Client: The target is holin: MSRSKKQMDLKDWAIKVGIRTVRTFIQAFLGILTASGTGMVEMDVLTNALVAGAVAAVTALQNGLEEWTPTNKG
The starting nanobody, numbered sequentially along its chain, is: QVQLQESGGGLVQPGGSLRLSCAASGSITIFNVVGWYRQAPGKQREPVAISPTAATLLYAEPVKGRFTISRDNAQNKVYLQMNSLKPEDTAVYYCWLFDILAPELSWGQGTQVTVSS

Folding the sequences together gives this model.
């Protein structure tokens, strides 16, 4: 069946990738806070959770960019 | 680097309320986590409230049910509504902002909150 595929323009893709990036941050951040057992008790725990969440989010963003963006990688 | 400026602190009686504001020099986006921490004299800094998104809100146990964090991304402001204040809430309160995409934590100079009879 050759139905016209919904064309994803750059704006739609950027919104989708941005939302996924934020969601990945939240999932990793909350996971680390929960696993620490101390939650929001100490600034060091909070800081580590923020950084770890950001690393996870940036990794997900990088993978999404490579998947969609066909720019010359060479 | 985003610059942050807190305001709204002051002297209040136990049971009273205050609303703290934090003005950001740049845009607050969906890639920014915002929050508040506090430091009382002779104590370590402790987190108070975090807003990873406008809809996801986290609070330290001593302030749950009494404090509410919010943000207005259109006006680049972060708020902390403090109700049912207690003497142990006396501290300097700091607004902070974390950028998910360029992992950096920024904070302001703080605003003093004093809860005393």
């Amino acid at each position: 069946m050759s139905r016209s595929k919904k064309q994803m323009d750059l704006k739609d893709w950027a919104i989708k990738v941005g939302i996924r990036t934020v969601r990945t941050f939240i999932q990793a951040f909350l996971g680390i806070l929960t696993a620490s057992g101390t939650g929001m008790v100490e600034m060091d725990v909070l800081t580590n959770a923020l950084v770890a969440g950001a690393v996870a989010a940036v990794t997900a963003l990088q993978n999404g960019l490579e998947e969609w963006t066909p720019t010359n990688k060479g | 680097q985003v610059q942050l400026q807190e305001s709204g602190g002051g002297l209040v009686q136990p049971g009273g309320s205050l609303r703290l504001s934090c003005a950001a020099s740049g845009s607050i986006t969906i890639f920014n986590v915002v929050g508040w921490y506090r430091q009382a004299p002779g104590k370590q800094r402790e987190p108070v409230a975090i807003s990873p998104t406008a809809a996801t809100l986290l609070y330290a146990e001593p302030v749950k049910g009494r404090f509410t964090i919010s943000r207005d991304n259109a006006q680049n402001k972060v708020y902390l509504q403090m109700n049912s204040l207690k003497p142990e809430d006396t501290a300097v309160y700091y607004c902070w902002l974390f950028d998910i995409l360029a992992p950096e934590l920024s904070w302001g100079q703080g605003t003093q909150v004093t809860v005393s009879s």

Consultant: All structures and binding effects here come from computation, not measurement.

Client: Is the V33L+I100M variant worse at binding than the starting design?

Consultant: Yes, it is predicted to be far worse. In the parent, the best design so far, binder V33 in CDR1 rests against target F25, and I100 in CDR3 against F25 and A54. The variant has no reliable pose. Both replacements stay hydrophobic, so shape may be the problem.

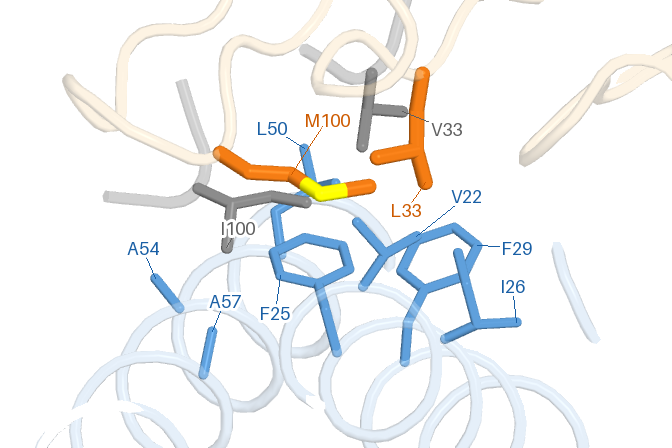
V33L+I100M near target F25 and A54, with old side chains gray, new ones orange and target residues blue. Only one of the repeated predictions is pictured each time, with dashes for its possible hydrogen bonds; only those that persist from model to model count as bonds in the text.

Client: Does V33I+E104D strengthen or weaken the complex?

Consultant: It weakens the predicted complex greatly, leaving no dependable pose. Binder E104 in CDR3 has no lasting target contact, while V33 meets target F25. Crowding by isoleucine is plausible, but the changes are not separated.

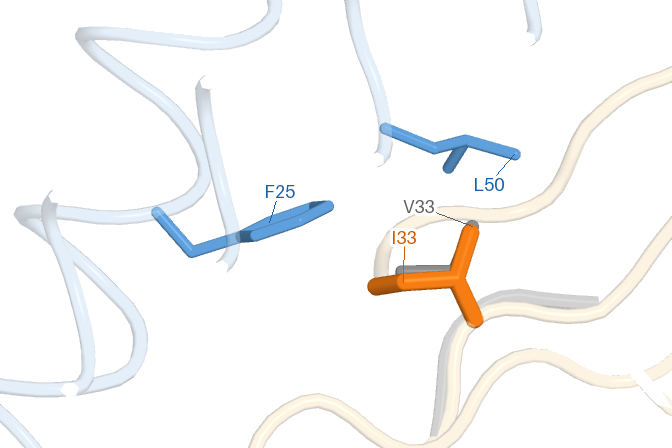
V33I with target F25 and L50.

Client: Rate D99N as a change to binding.

Consultant: Neutral, most likely, so the parent stays. Neither side chain at this CDR3 position holds a contact with holin, which may be why losing the charge matters little.

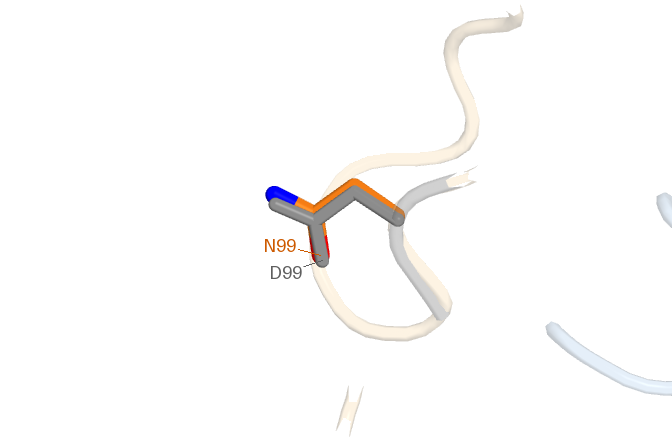
D99N, with no target residue close enough to draw.

Client: Does I30V+F98Y bind worse than the parent?

Consultant: Yes, far worse in the prediction, with no settled pose. Binder I30 in CDR1 touches target V22, and F98 in CDR3 lies against F25, L50 and A54. Valine shortens one contact and tyrosine brings a hydroxyl into a nonpolar patch; either could be costly.

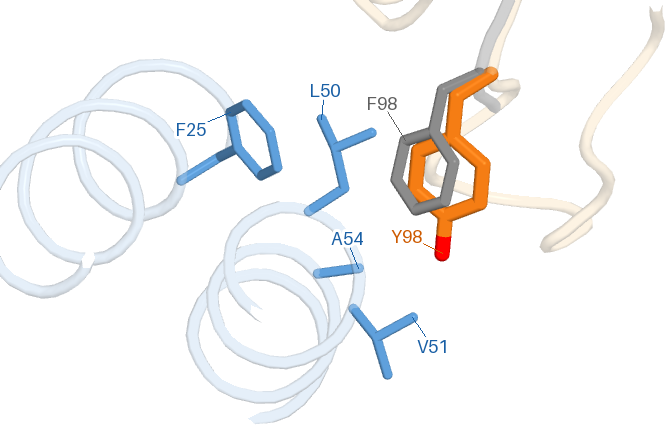
F98Y laid onto the parent's pose, with target F25, L50, V51 and A54.

Client: Does V33L+P52L make the complex stronger or weaker?

Consultant: Weaker, as modelled. Binder L33 still meets target F25. In CDR2, P52 only grazes target I26 and F29, whereas L52 presses on both and on L30. Binder L58 gains target M40 but loses L30, T53 loses I26, and W96 loses L50. The added bulk seems to displace other contacts.

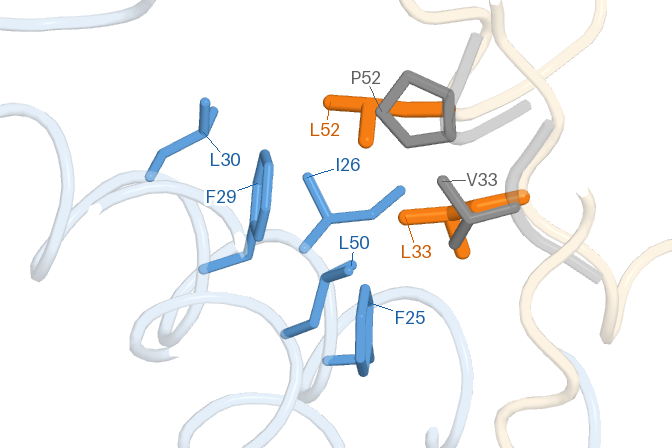
V33L+P52L with target F25, I26, F29, L30 and L50.

Client: How would you rate T56S+F98D?

Consultant: Very harmful, most likely, and no credible pose emerges. Binder T56 in CDR2 has no stable contact to lose. I suspect the aspartate, which puts a charge where a ring met target F25, L50 and A54, though it is not tried alone.

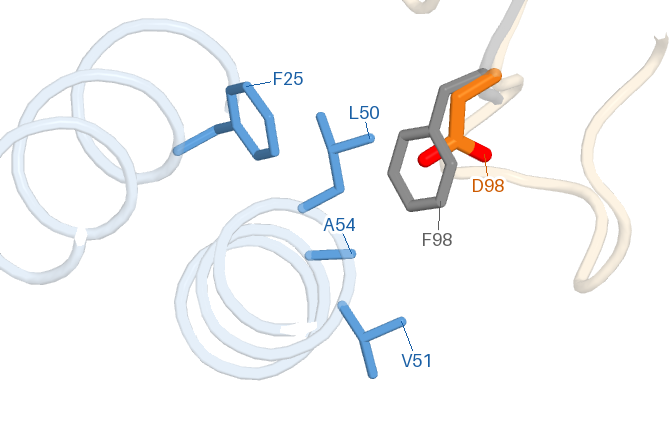
F98D laid onto the parent's pose, with target F25, L50, V51 and A54.

Client: Is F98N+L101F a poorer binder than the parent?

Consultant: Yes, much poorer by prediction, without a trustworthy pose. Asparagine is uncharged but still small and polar for the patch around target F25. Binder L101 in CDR3 only brushes target T21 and L61, and a ring may not fit there.

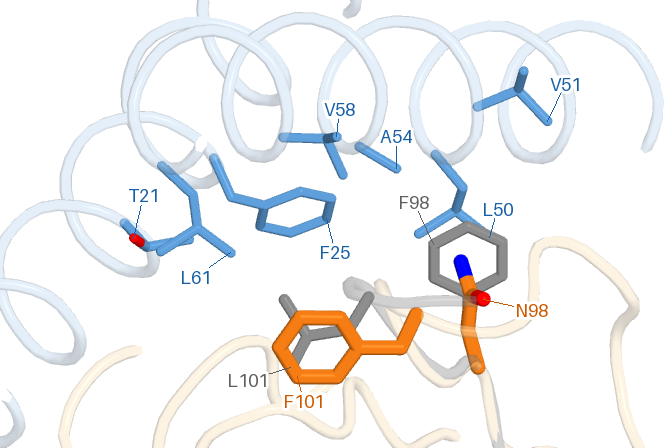
F98N+L101F laid onto the parent's pose, with target T21, F25, L50, A54 and L61.

Client: Does I100H+P103N strengthen or weaken binding?

Consultant: It sharply weakens predicted binding. In the parent, both CDR3 residues touch target A54, and I100 also reaches F25. The variant's placement is uncertain; polar side chains probably suit that greasy surface poorly.

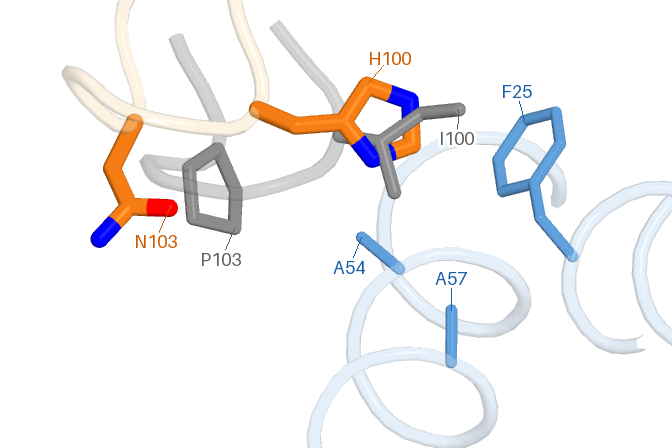
I100H+P103N laid onto the parent's pose, with target F25, A54 and A57.

Client: Rate P52A.

Consultant: Highly beneficial, most likely, and it becomes the parent. Proline skims target I26 and F29, and alanine only I26. The gains lie elsewhere: binder L58 reaches target M40, and framework R45 meets M43 and forms a salt bridge with target D44. A smaller, less constrained residue may let the binder seat better.

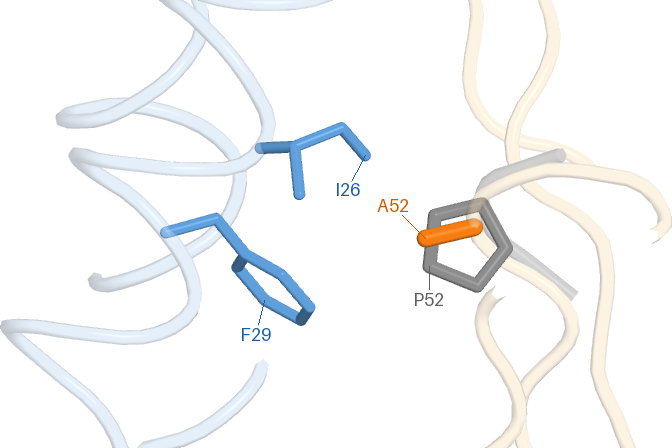
P52A with target I26 and F29.

Client: Is F31T+L101W worse than this parent?

Consultant: Yes, the predicted binding is far worse, with no clear pose. Binder F31 in CDR1 covers target G18, T21 and V22, a span threonine probably cannot match. Tryptophan also adds bulk where L101 lightly touches T21 and L61.

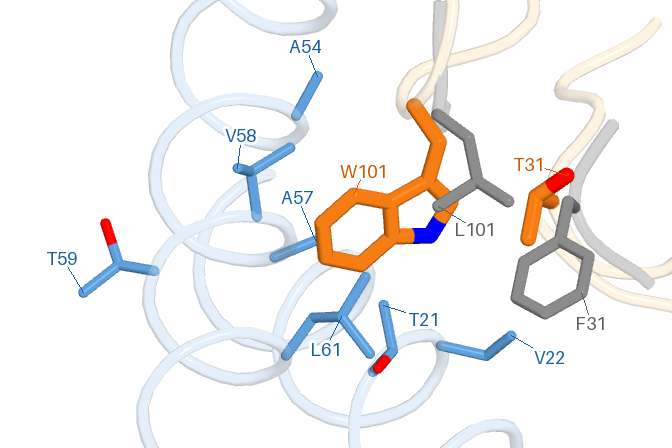
F31T+L101W laid onto the parent's pose, with target T21, V22, V58 and L61.

Client: Does I50T tighten or loosen the complex?

Consultant: It loosens the modelled complex greatly. Binder I50 in CDR2 nestles against target M40 and L46, while threonine keeps no stable contact. The pose shifts and the salt bridge from R45 to target D44 disappears, suggesting that isoleucine is a hydrophobic anchor.

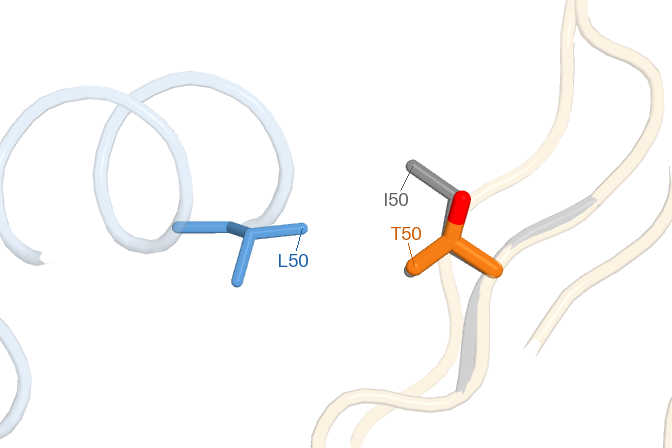
I50T, with the parent laid onto the new pose and target L50 drawn.

Client: What is your rating of I50Y?

Consultant: Very harmful, most likely. No reliable pose replaces the contacts with target M40 and L46. Since threonine also fares badly, the site seems to need a medium-sized, nonpolar side chain.

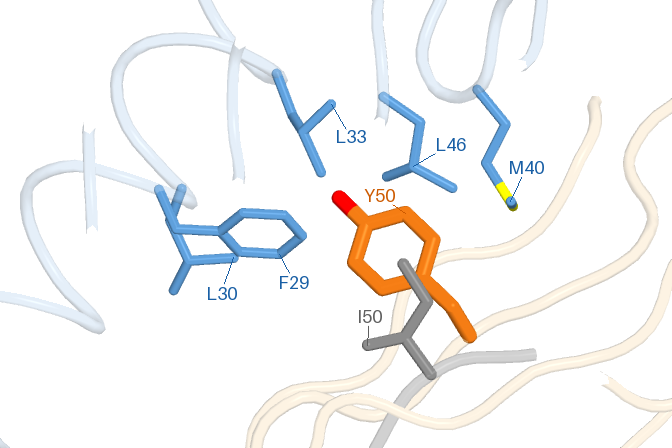
I50Y with target F29, L30, L33, M40 and L46.

Client: Is P103A+L105F worse at binding than the parent?

Consultant: No, it is predicted to be better, and both changes carry forward. In CDR3, A103 touches target A54 more lightly than proline does, but F105 lies firmly against T47 and L50, which leucine only grazes. Framework W107 also gains target M43. The ring may fill spare room, though the credit could be shared.

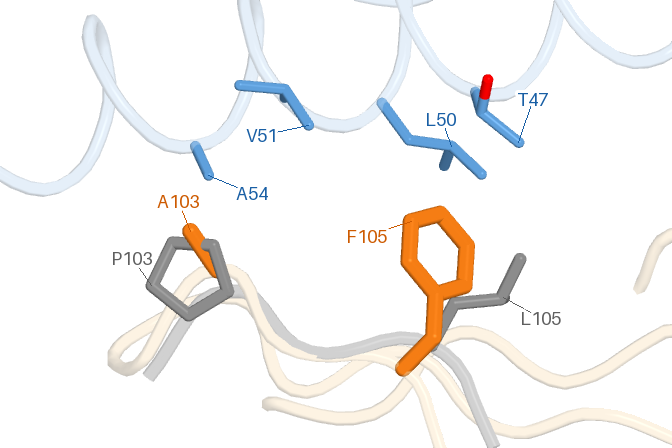
P103A+L105F with target T47, L50, V51 and A54.

Client: Does L101I strengthen or weaken the complex?

Consultant: Neither, in the prediction, so L101 stays. Leucine brushes target T21 and V58, and isoleucine adds only a faint touch of L61, consistent with a peripheral site tolerating a same-sized residue.

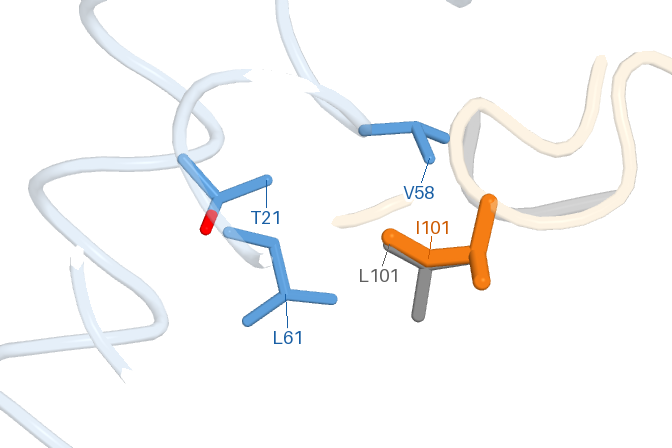
L101I with target T21, V58 and L61.

Client: Rate A52P+F105L.

Consultant: Harmful, most likely. Binder P52 and I50 now meet target F29, but L58 loses it. L105 only skims target T47 and L50, and W107 loses M43. This supports keeping A52 and F105 without dividing the effect between them.

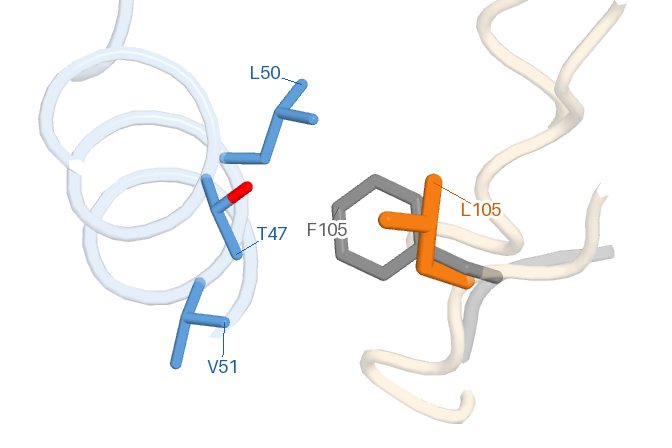
F105L with target T47, L50 and V51.

Client: Does F31S bind worse than the parent?

Consultant: Yes, far worse as computed, with no dependable pose. Serine gives up the ring covering target G18, T21 and V22. Glycine leaves room on a helix surface, which a broad aromatic side chain probably fills well.

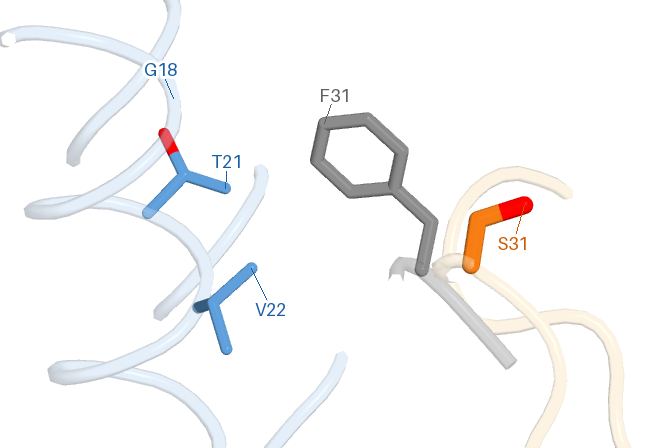
F31S with target G18, T21 and V22.

Client: Is the complex stronger or weaker with W96M+I100Q?

Consultant: Much weaker by prediction, and the pose is unresolved. Binder W96 in CDR3 spans target M43 and L50, while I100 meets F25 and A54. Losing the large ring or adding a polar amide could each be responsible.

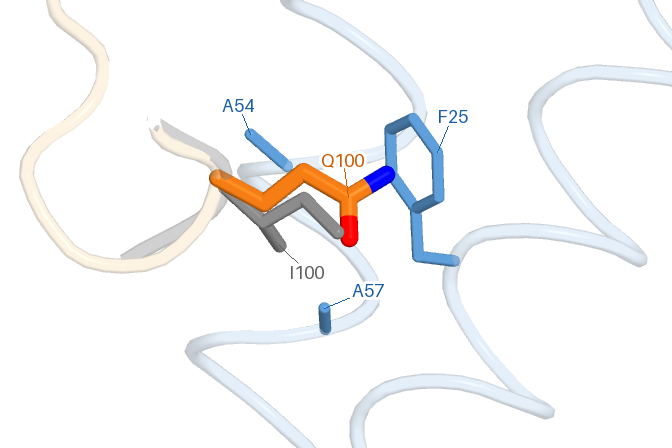
I100Q laid onto the parent's pose, with target F25, A54 and A57.

Client: How do you rate L101W?

Consultant: Very harmful, most likely, with no convincing pose. Leucine's light contacts with target T21 and V58 do not explain so large a loss. As isoleucine is tolerated, tryptophan may crowd the site or distort CDR3.

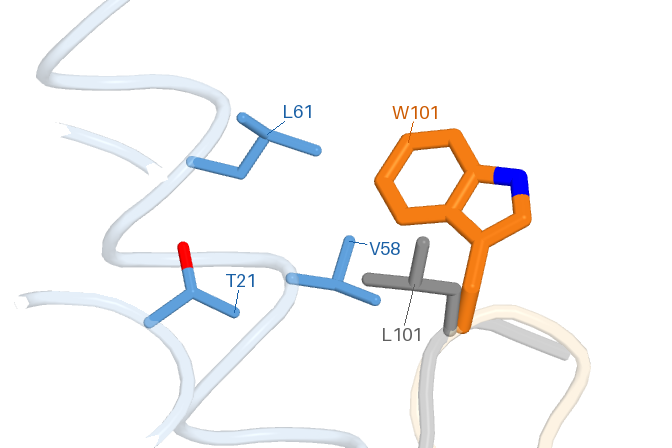
L101W with target T21, V58 and L61.

Client: Which design is best overall?

Consultant: The one with P52A+P103A+L105F, predicted to bind far better than the start, with a confidently modelled interface: QVQLQESGGGLVQPGGSLRLSCAASGSITIFNVVGWYRQAPGKQREPVAISATAATLLYAEPVKGRFTISRDNAQNKVYLQMNSLKPEDTAVYYCWLFDILAAEFSWGQGTQVTVSS

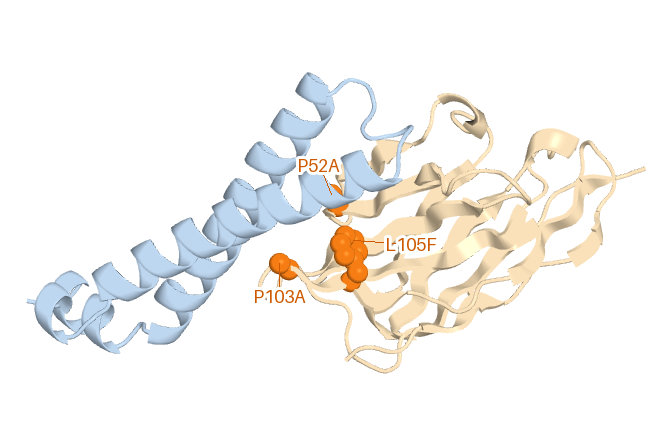
The final complex, with the target pale blue, the binder pale orange and changed side chains as orange spheres.

Client: What does this target want from a binder?

Consultant: The predictions favor closely fitted hydrophobic side chains along holin's helices. Binder I30 and aromatic F31 cover the area around target V22. V33, F98 and I100 gather around target F25, while W96, F98 and F105 bring rings to target L50. Aliphatic I50 and L58 meet target M40, and framework Y37, R45, P47 and W107 surround target M43.

They also favor a small residue at binder position 52, phenylalanine at 105 alongside alanine at 103, and leucine or isoleucine at 101. They argue against small polar residues at 31, threonine or tyrosine at 50, and tryptophan at 101. Polar replacements at 98 and 100 and larger residues at 33 also look risky, though that evidence comes only from paired changes.